Mutations in a nanobody directed at a CinA C-terminal domain-containing protein

The target was a CinA C-terminal domain-containing protein from Bacteroidota.

Target sequence: MEFQKNLLEYISQSLMTADETISVVESVTSGCLQLAFSQMPNASLFYKGGITTYTMAEKVRLLNVDPDEAEECDCVSENIAETMALNVARLFESDWSIATTGYCTPIRNSSYKIFAYFSFAYKGEIVLTKKLELHPKTQALNAQLYYTEFILGCFKSEINQLLILK

Starting nanobody, numbered sequentially rather than by an antibody scheme: QVQLVESGGGLVQPGGSLRLSCAASGFTFSNHKMNWVRQPPGKGLEWVSGILSVRNKKTYADSVEGRFTIIRDNDKKMVYLQMTSLKTEDTAVYYCARYYSSDSSGSFRHEGQGTQVTVSS

All structures and binding effects described here were predicted by computation, and none was measured.

For the Y99N/D103F mutant, the predicted affinity improved greatly over the starting design. Both positions lay in the binder's third complementarity-determining region (CDR3). Tyr99 had rested against target Glu78, Leu128 and Thr129 and hydrogen-bonded to Glu82, whereas Asn99 bonded to the backbone of Thr129. Asp103 had only grazed the target, but Phe103 lay against Phe150, Gly153 and Cys154, a largely nonpolar helical patch that plausibly suited an aromatic ring. The contributions could not be separated, and the double mutant became the parent.

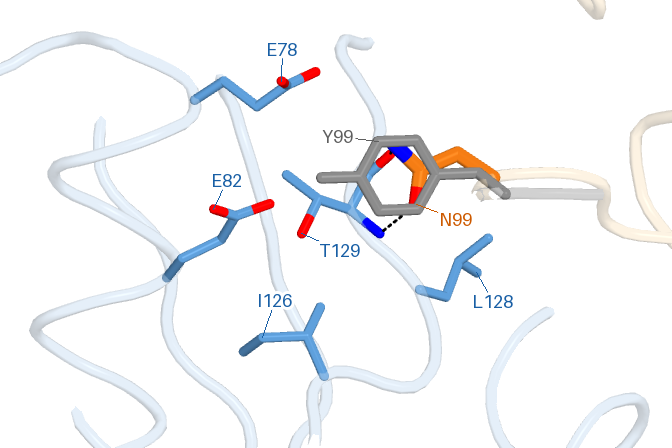
Y99N near target Glu78, Glu82 and Thr129, with the old side chain in gray, the new one in orange and target residues in blue. These views use one predicted model apiece and draw its polar contacts as dashes; the discussion ignores those that don't recur across predictions.

The N99E mutant was predicted to be a far worse binder than the parent. Glu99 formed a salt bridge with target Lys130 but gave up the backbone hydrogen bond and packing at Thr129. That loss, perhaps together with a negative charge near target Glu78 and Glu82, appeared to outweigh the new ion pair. Asn99 was retained.

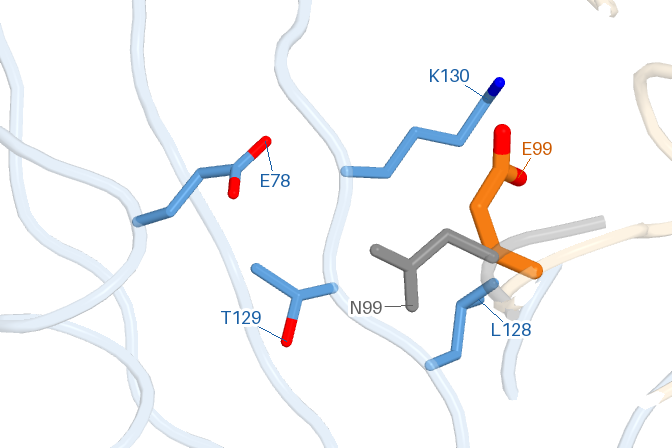
N99E beside target Glu78, Thr129 and Lys130.

S104D left the nanobody a stronger binder in the prediction. Ser104 in CDR3 had contacted target Phe150, and Asp104 kept that contact while adding packing and a salt bridge with Lys130. Pairing with this lysine therefore seemed useful when, unlike at position 99, the residue kept its existing contact. This mutant became the parent.

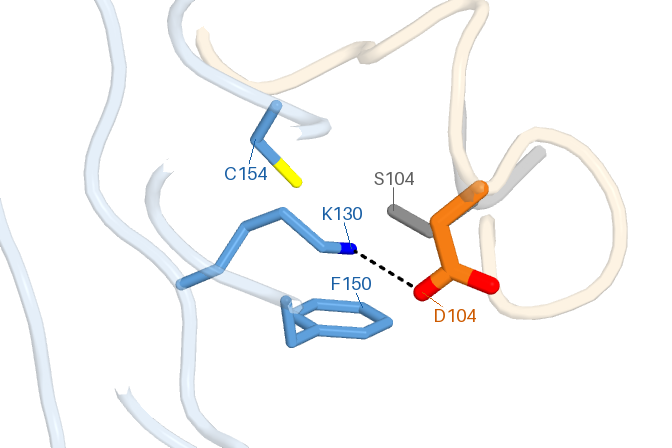
S104D beside target Lys130, Phe150 and Cys154.

For F103M/D104L, the computed affinity declined sharply. Met103 still reached target Gly153 and Cys154 but no longer Phe150. Leu104 lay against Lys130, Phe150 and Cys154 but could not form the salt bridge, and losses elsewhere included the hydrogen bond from binder Ser107 to Lys130. Aliphatic bulk was apparently a poor substitute for the combination of ring and charge, and neither mutation was kept.

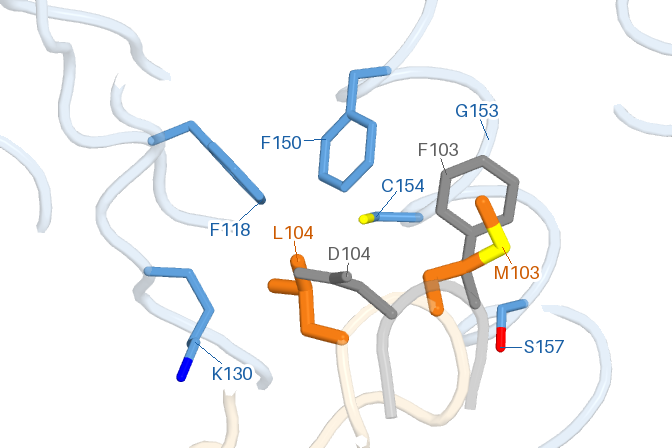
F103M/D104L with target Lys130, Phe150, Gly153 and Cys154.

The S30R/S101R/S102G/F103M mutant was modelled as a much poorer binder than the parent and was discarded. In the parent, Ser101 had contacted target Leu128 and Phe103 had covered the helical patch, while Ser30 in CDR1 and Ser102 in CDR3 were peripheral. The mutant could not be placed reliably on the target, so no new contacts were available to explain the decline.

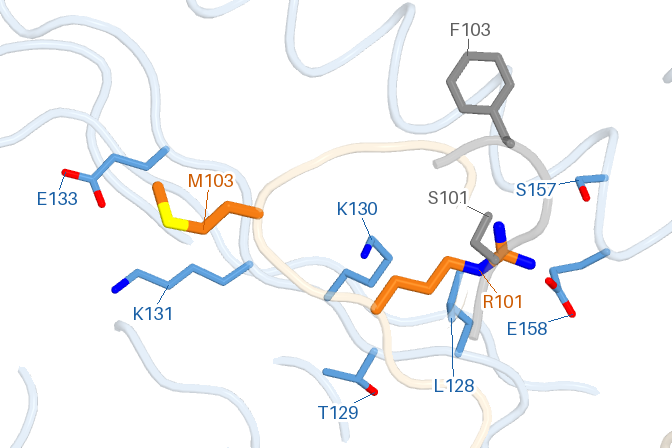
S101R and F103M, with the mutant laid onto the parent's pose, near target Leu128, Lys130 and Ser157.

S30P/H32Y/I51V/S102D made the nanobody a far weaker predicted binder. In CDR1, Tyr32 kept the contact of His32 with target Ile126 and added a hydrogen bond to Glu82. Positions 30, 51 and 102 had little or no contact before or after. Binder Ser107 lost its bond to target Lys130, and binder Trp47 its contact with Leu165, but the contacts did not clearly account for so large a drop. The parent was unchanged.

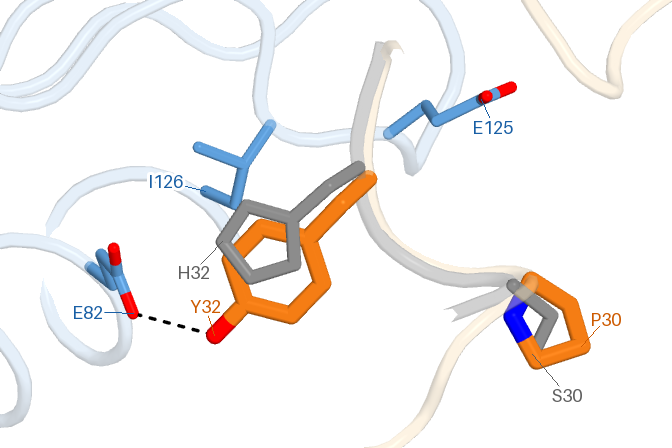
H32Y and S30P near target Glu82, Glu125 and Ile126.

For S30N/H32K/R55E/G106S, the predicted affinity improved. Lys32 stayed against target Ile126 and formed a salt bridge with Glu82 on a helix. In CDR2, Arg55 had placed a positive charge near Lys123 in a target loop, and Glu55 turned that repulsion into a salt bridge. Binder Asn99 also gained a hydrogen bond to Glu78, while Asn30 remained marginal and Ser106 made no lasting contact. Better charge matching was the likely cause, although no mutation was isolated. All four were carried into the new parent.

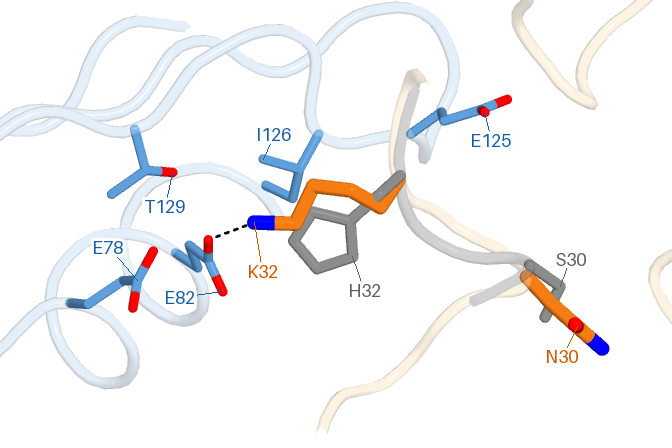
H32K and S30N near target Glu78, Glu82, Glu125 and Ile126.

The S107R mutant was expected to be about as good a binder as the parent. Ser107 in CDR3 had hydrogen-bonded to target Lys130, whereas Arg107 only brushed Leu132, Tyr146 and Phe150. Binder Lys57 also lost its bond to the backbone of Leu162. Neither bond appeared essential in this setting, and the parent kept Ser107.

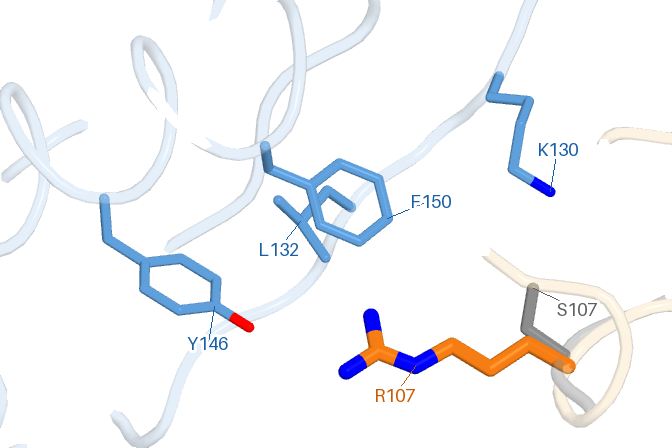
S107R with target Lys130, Leu132, Tyr146 and Phe150.

E55D/Y100T left the nanobody a much weaker binder in the model and was not adopted. The shorter Asp55 lost the salt bridge to target Lys123, and neighbouring binder Val54 lost its packing against Glu125, suggesting that reach mattered as well as charge. Thr100, like Tyr100, scarcely met target Leu128 and Glu158, but an effect on the shape of CDR3 could not be excluded.

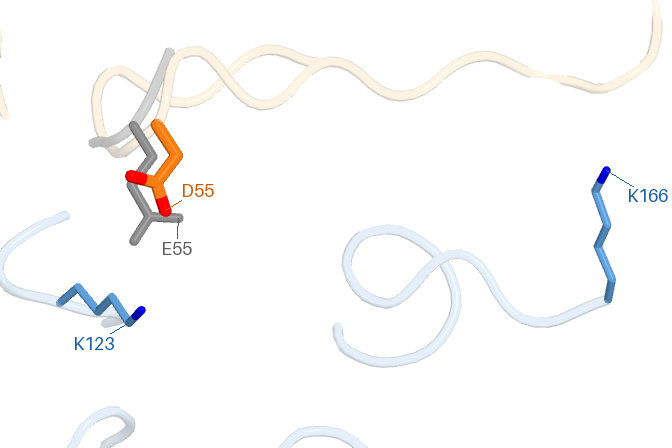
E55D with target Lys123 and Lys166.

For K32Y/E55G/N99Y/D104S, the computed affinity fell steeply. The mutations removed the salt bridges to target Glu82, Lys123 and Lys130, and the nanobody docked differently. Tyr32 and Tyr99 both hydrogen-bonded to Glu82, Gly55 had no stable partner, and Ser104 lay loosely near target Arg90. The charge pairs may collectively have helped to set the orientation of the parent, which was retained.

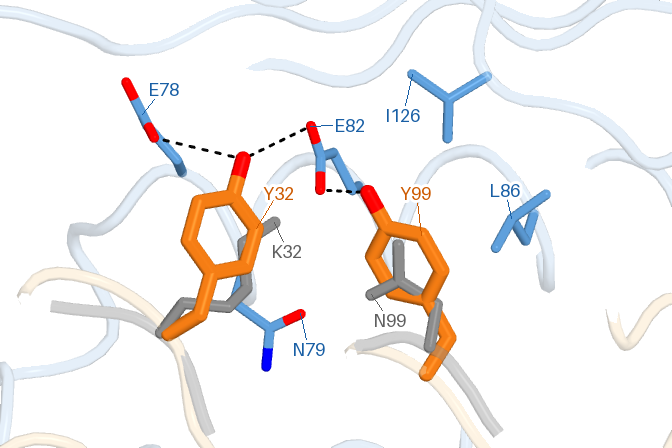
K32Y and N99Y, with the parent laid onto the mutant's pose, near target Glu78, Asn79, Glu82 and Leu86.

The N99Y/F103D mutant was predicted to bind far less well than the parent. It restored both starting residues. Tyr99 bonded to target Glu82 instead of Glu78 and the Thr129 backbone, and Asp103 exchanged the nonpolar patch for a hydrogen bond to Ser157. New contacts elsewhere, including a salt bridge from binder Arg109 to Glu78, did not compensate. Asn99 and Phe103 stayed, again supported only as a pair.

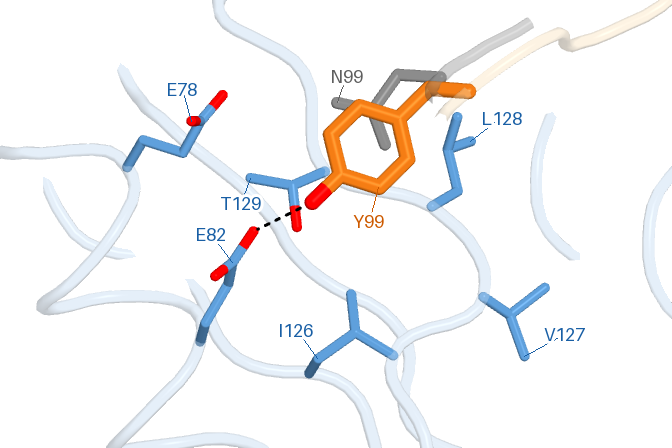
N99Y with target Glu78, Glu82, Ile126, Leu128 and Thr129.

R98I left the nanobody a roughly equal binder by prediction. Arg98, at the base of CDR3, had formed a salt bridge with target Glu78, while Ile98 made no persistent contact. Binder Asn99 lost its hydrogen bond to Glu78 as well, which suggested that this glutamate contributed little. The mutation was not carried forward.

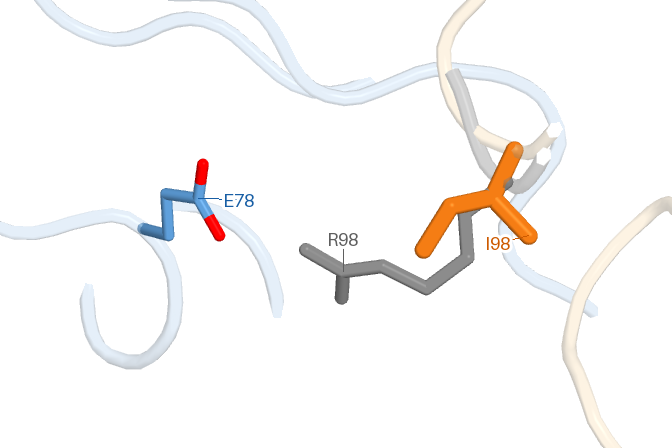
R98I with target Glu78.

For Y100F/S102N, the modelled affinity held about steady. Phe100 remained as loosely associated with target Leu128 and Glu158 as Tyr100 had been. Asn102 skimmed Ser157, as Ser102 had, and also Gln161. These peripheral CDR3 positions seemed to tolerate conservative changes, and the parent stayed as it was.

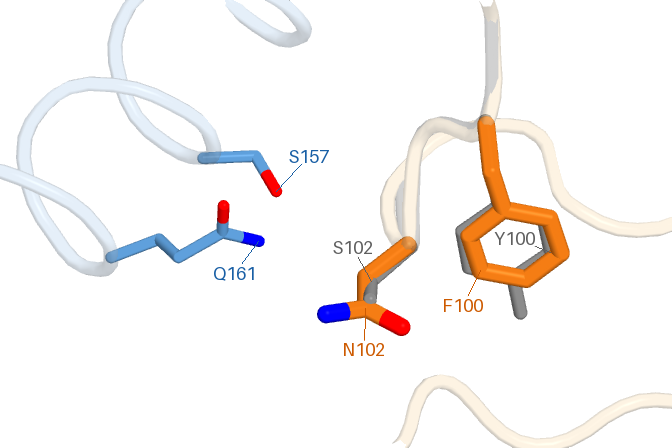
Y100F/S102N with target Ser157 and Gln161.

The N31S mutant was computed to bind about as well as the parent. Ser31 in CDR1 preserved the main-chain hydrogen bond of Asn31 to the backbone of target Ile126, which probably explained the tolerance. Binder Lys32 traded its salt bridge with Glu82 for a bond to the Val127 backbone, and Asn99 lost its bond to Glu78, with no evident net cost. Asn31 was kept.

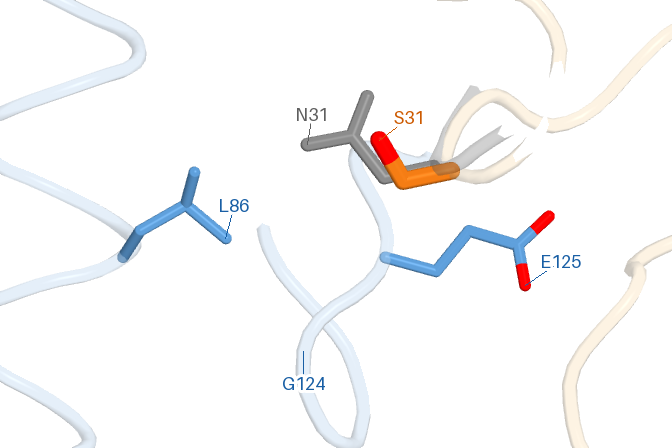
N31S near target Leu86, Gly124 and Glu125.

K32R left predicted binding essentially unchanged. Arg32 reproduced both the salt bridge with target Glu82 and the packing against Ile126, so either long, positively charged side chain appeared to fit. The parent retained Lys32.

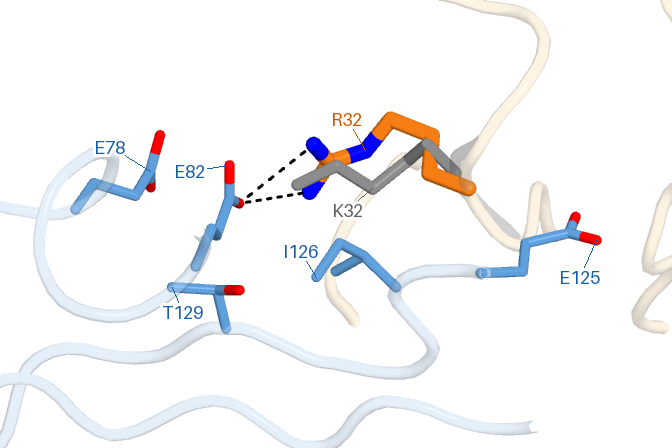
K32R with target Glu78, Glu82 and Ile126.

For N31K/K32N/L52S/N99H, the predicted affinity declined greatly. The mutations replaced binder residues that had engaged target Ile126, Glu82 and Thr129, along with Leu52 in CDR2, which had nestled against Tyr122, Glu125 and Leu162. No dependable binding arrangement emerged, so the loss could not be traced to particular contacts, and the mutant was set aside.

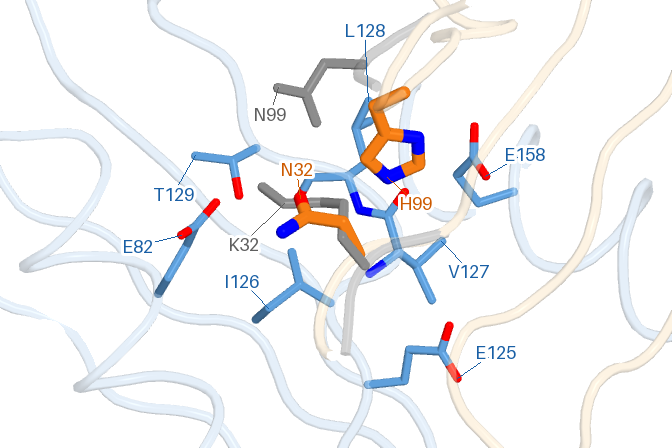
N99H and K32N, with the mutant laid onto the parent's pose, near target Glu82, Ile126 and Thr129.

The best design overall carried S30N/H32K/R55E/Y99N/D103F/S104D/G106S. It was predicted to bind far better than the starting nanobody, and its interface was modelled with confidence.

Final sequence: QVQLVESGGGLVQPGGSLRLSCAASGFTFNNKKMNWVRQPPGKGLEWVSGILSVENKKTYADSVEGRFTIIRDNDKKMVYLQMTSLKTEDTAVYYCARNYSSFDSSSFRHEGQGTQVTVSS

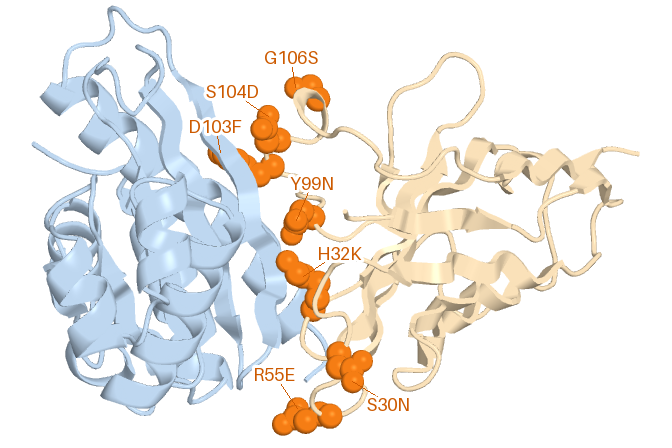
The whole final complex, with the target in pale blue, the binder in pale orange and side chains that differ from the start as orange spheres.

Taken together, the predictions favored a binder anchored along the target strand from Glu125 to Lys130. The backbones of binder Asn31 and Lys33 paired with Ile126, and binder Leu52, Ser53, Val54 and Arg72 gathered around Glu125. Binder Lys33, Trp47, Lys57 and Thr59 extended the interface onto the helix bearing Glu158, Gln161 and Leu162, although most of these anchoring residues were never varied. Single mutations supported a neutral asparagine over glutamate at binder position 99, facing the Thr129 backbone, and an aspartate at 104, facing Lys130. Combined mutations supported an aromatic ring at 103 for the Phe150 patch, a glutamate at 55 long enough to reach Lys123, and a lysine at 32 near Glu82, where arginine served about equally well.

The predictions argued against glutamate at binder position 99 and, with less certain attribution, against bulky rings at 99, methionine or aspartate at 103, leucine at 104, and a positive or shortened side chain at 55. Positions 31, 98, 100, 102 and 107 each accepted a substitution with little predicted effect. A salt bridge was not in itself a sign of stronger predicted binding, and new charge pairs were favored where they preserved the contacts with the target strand.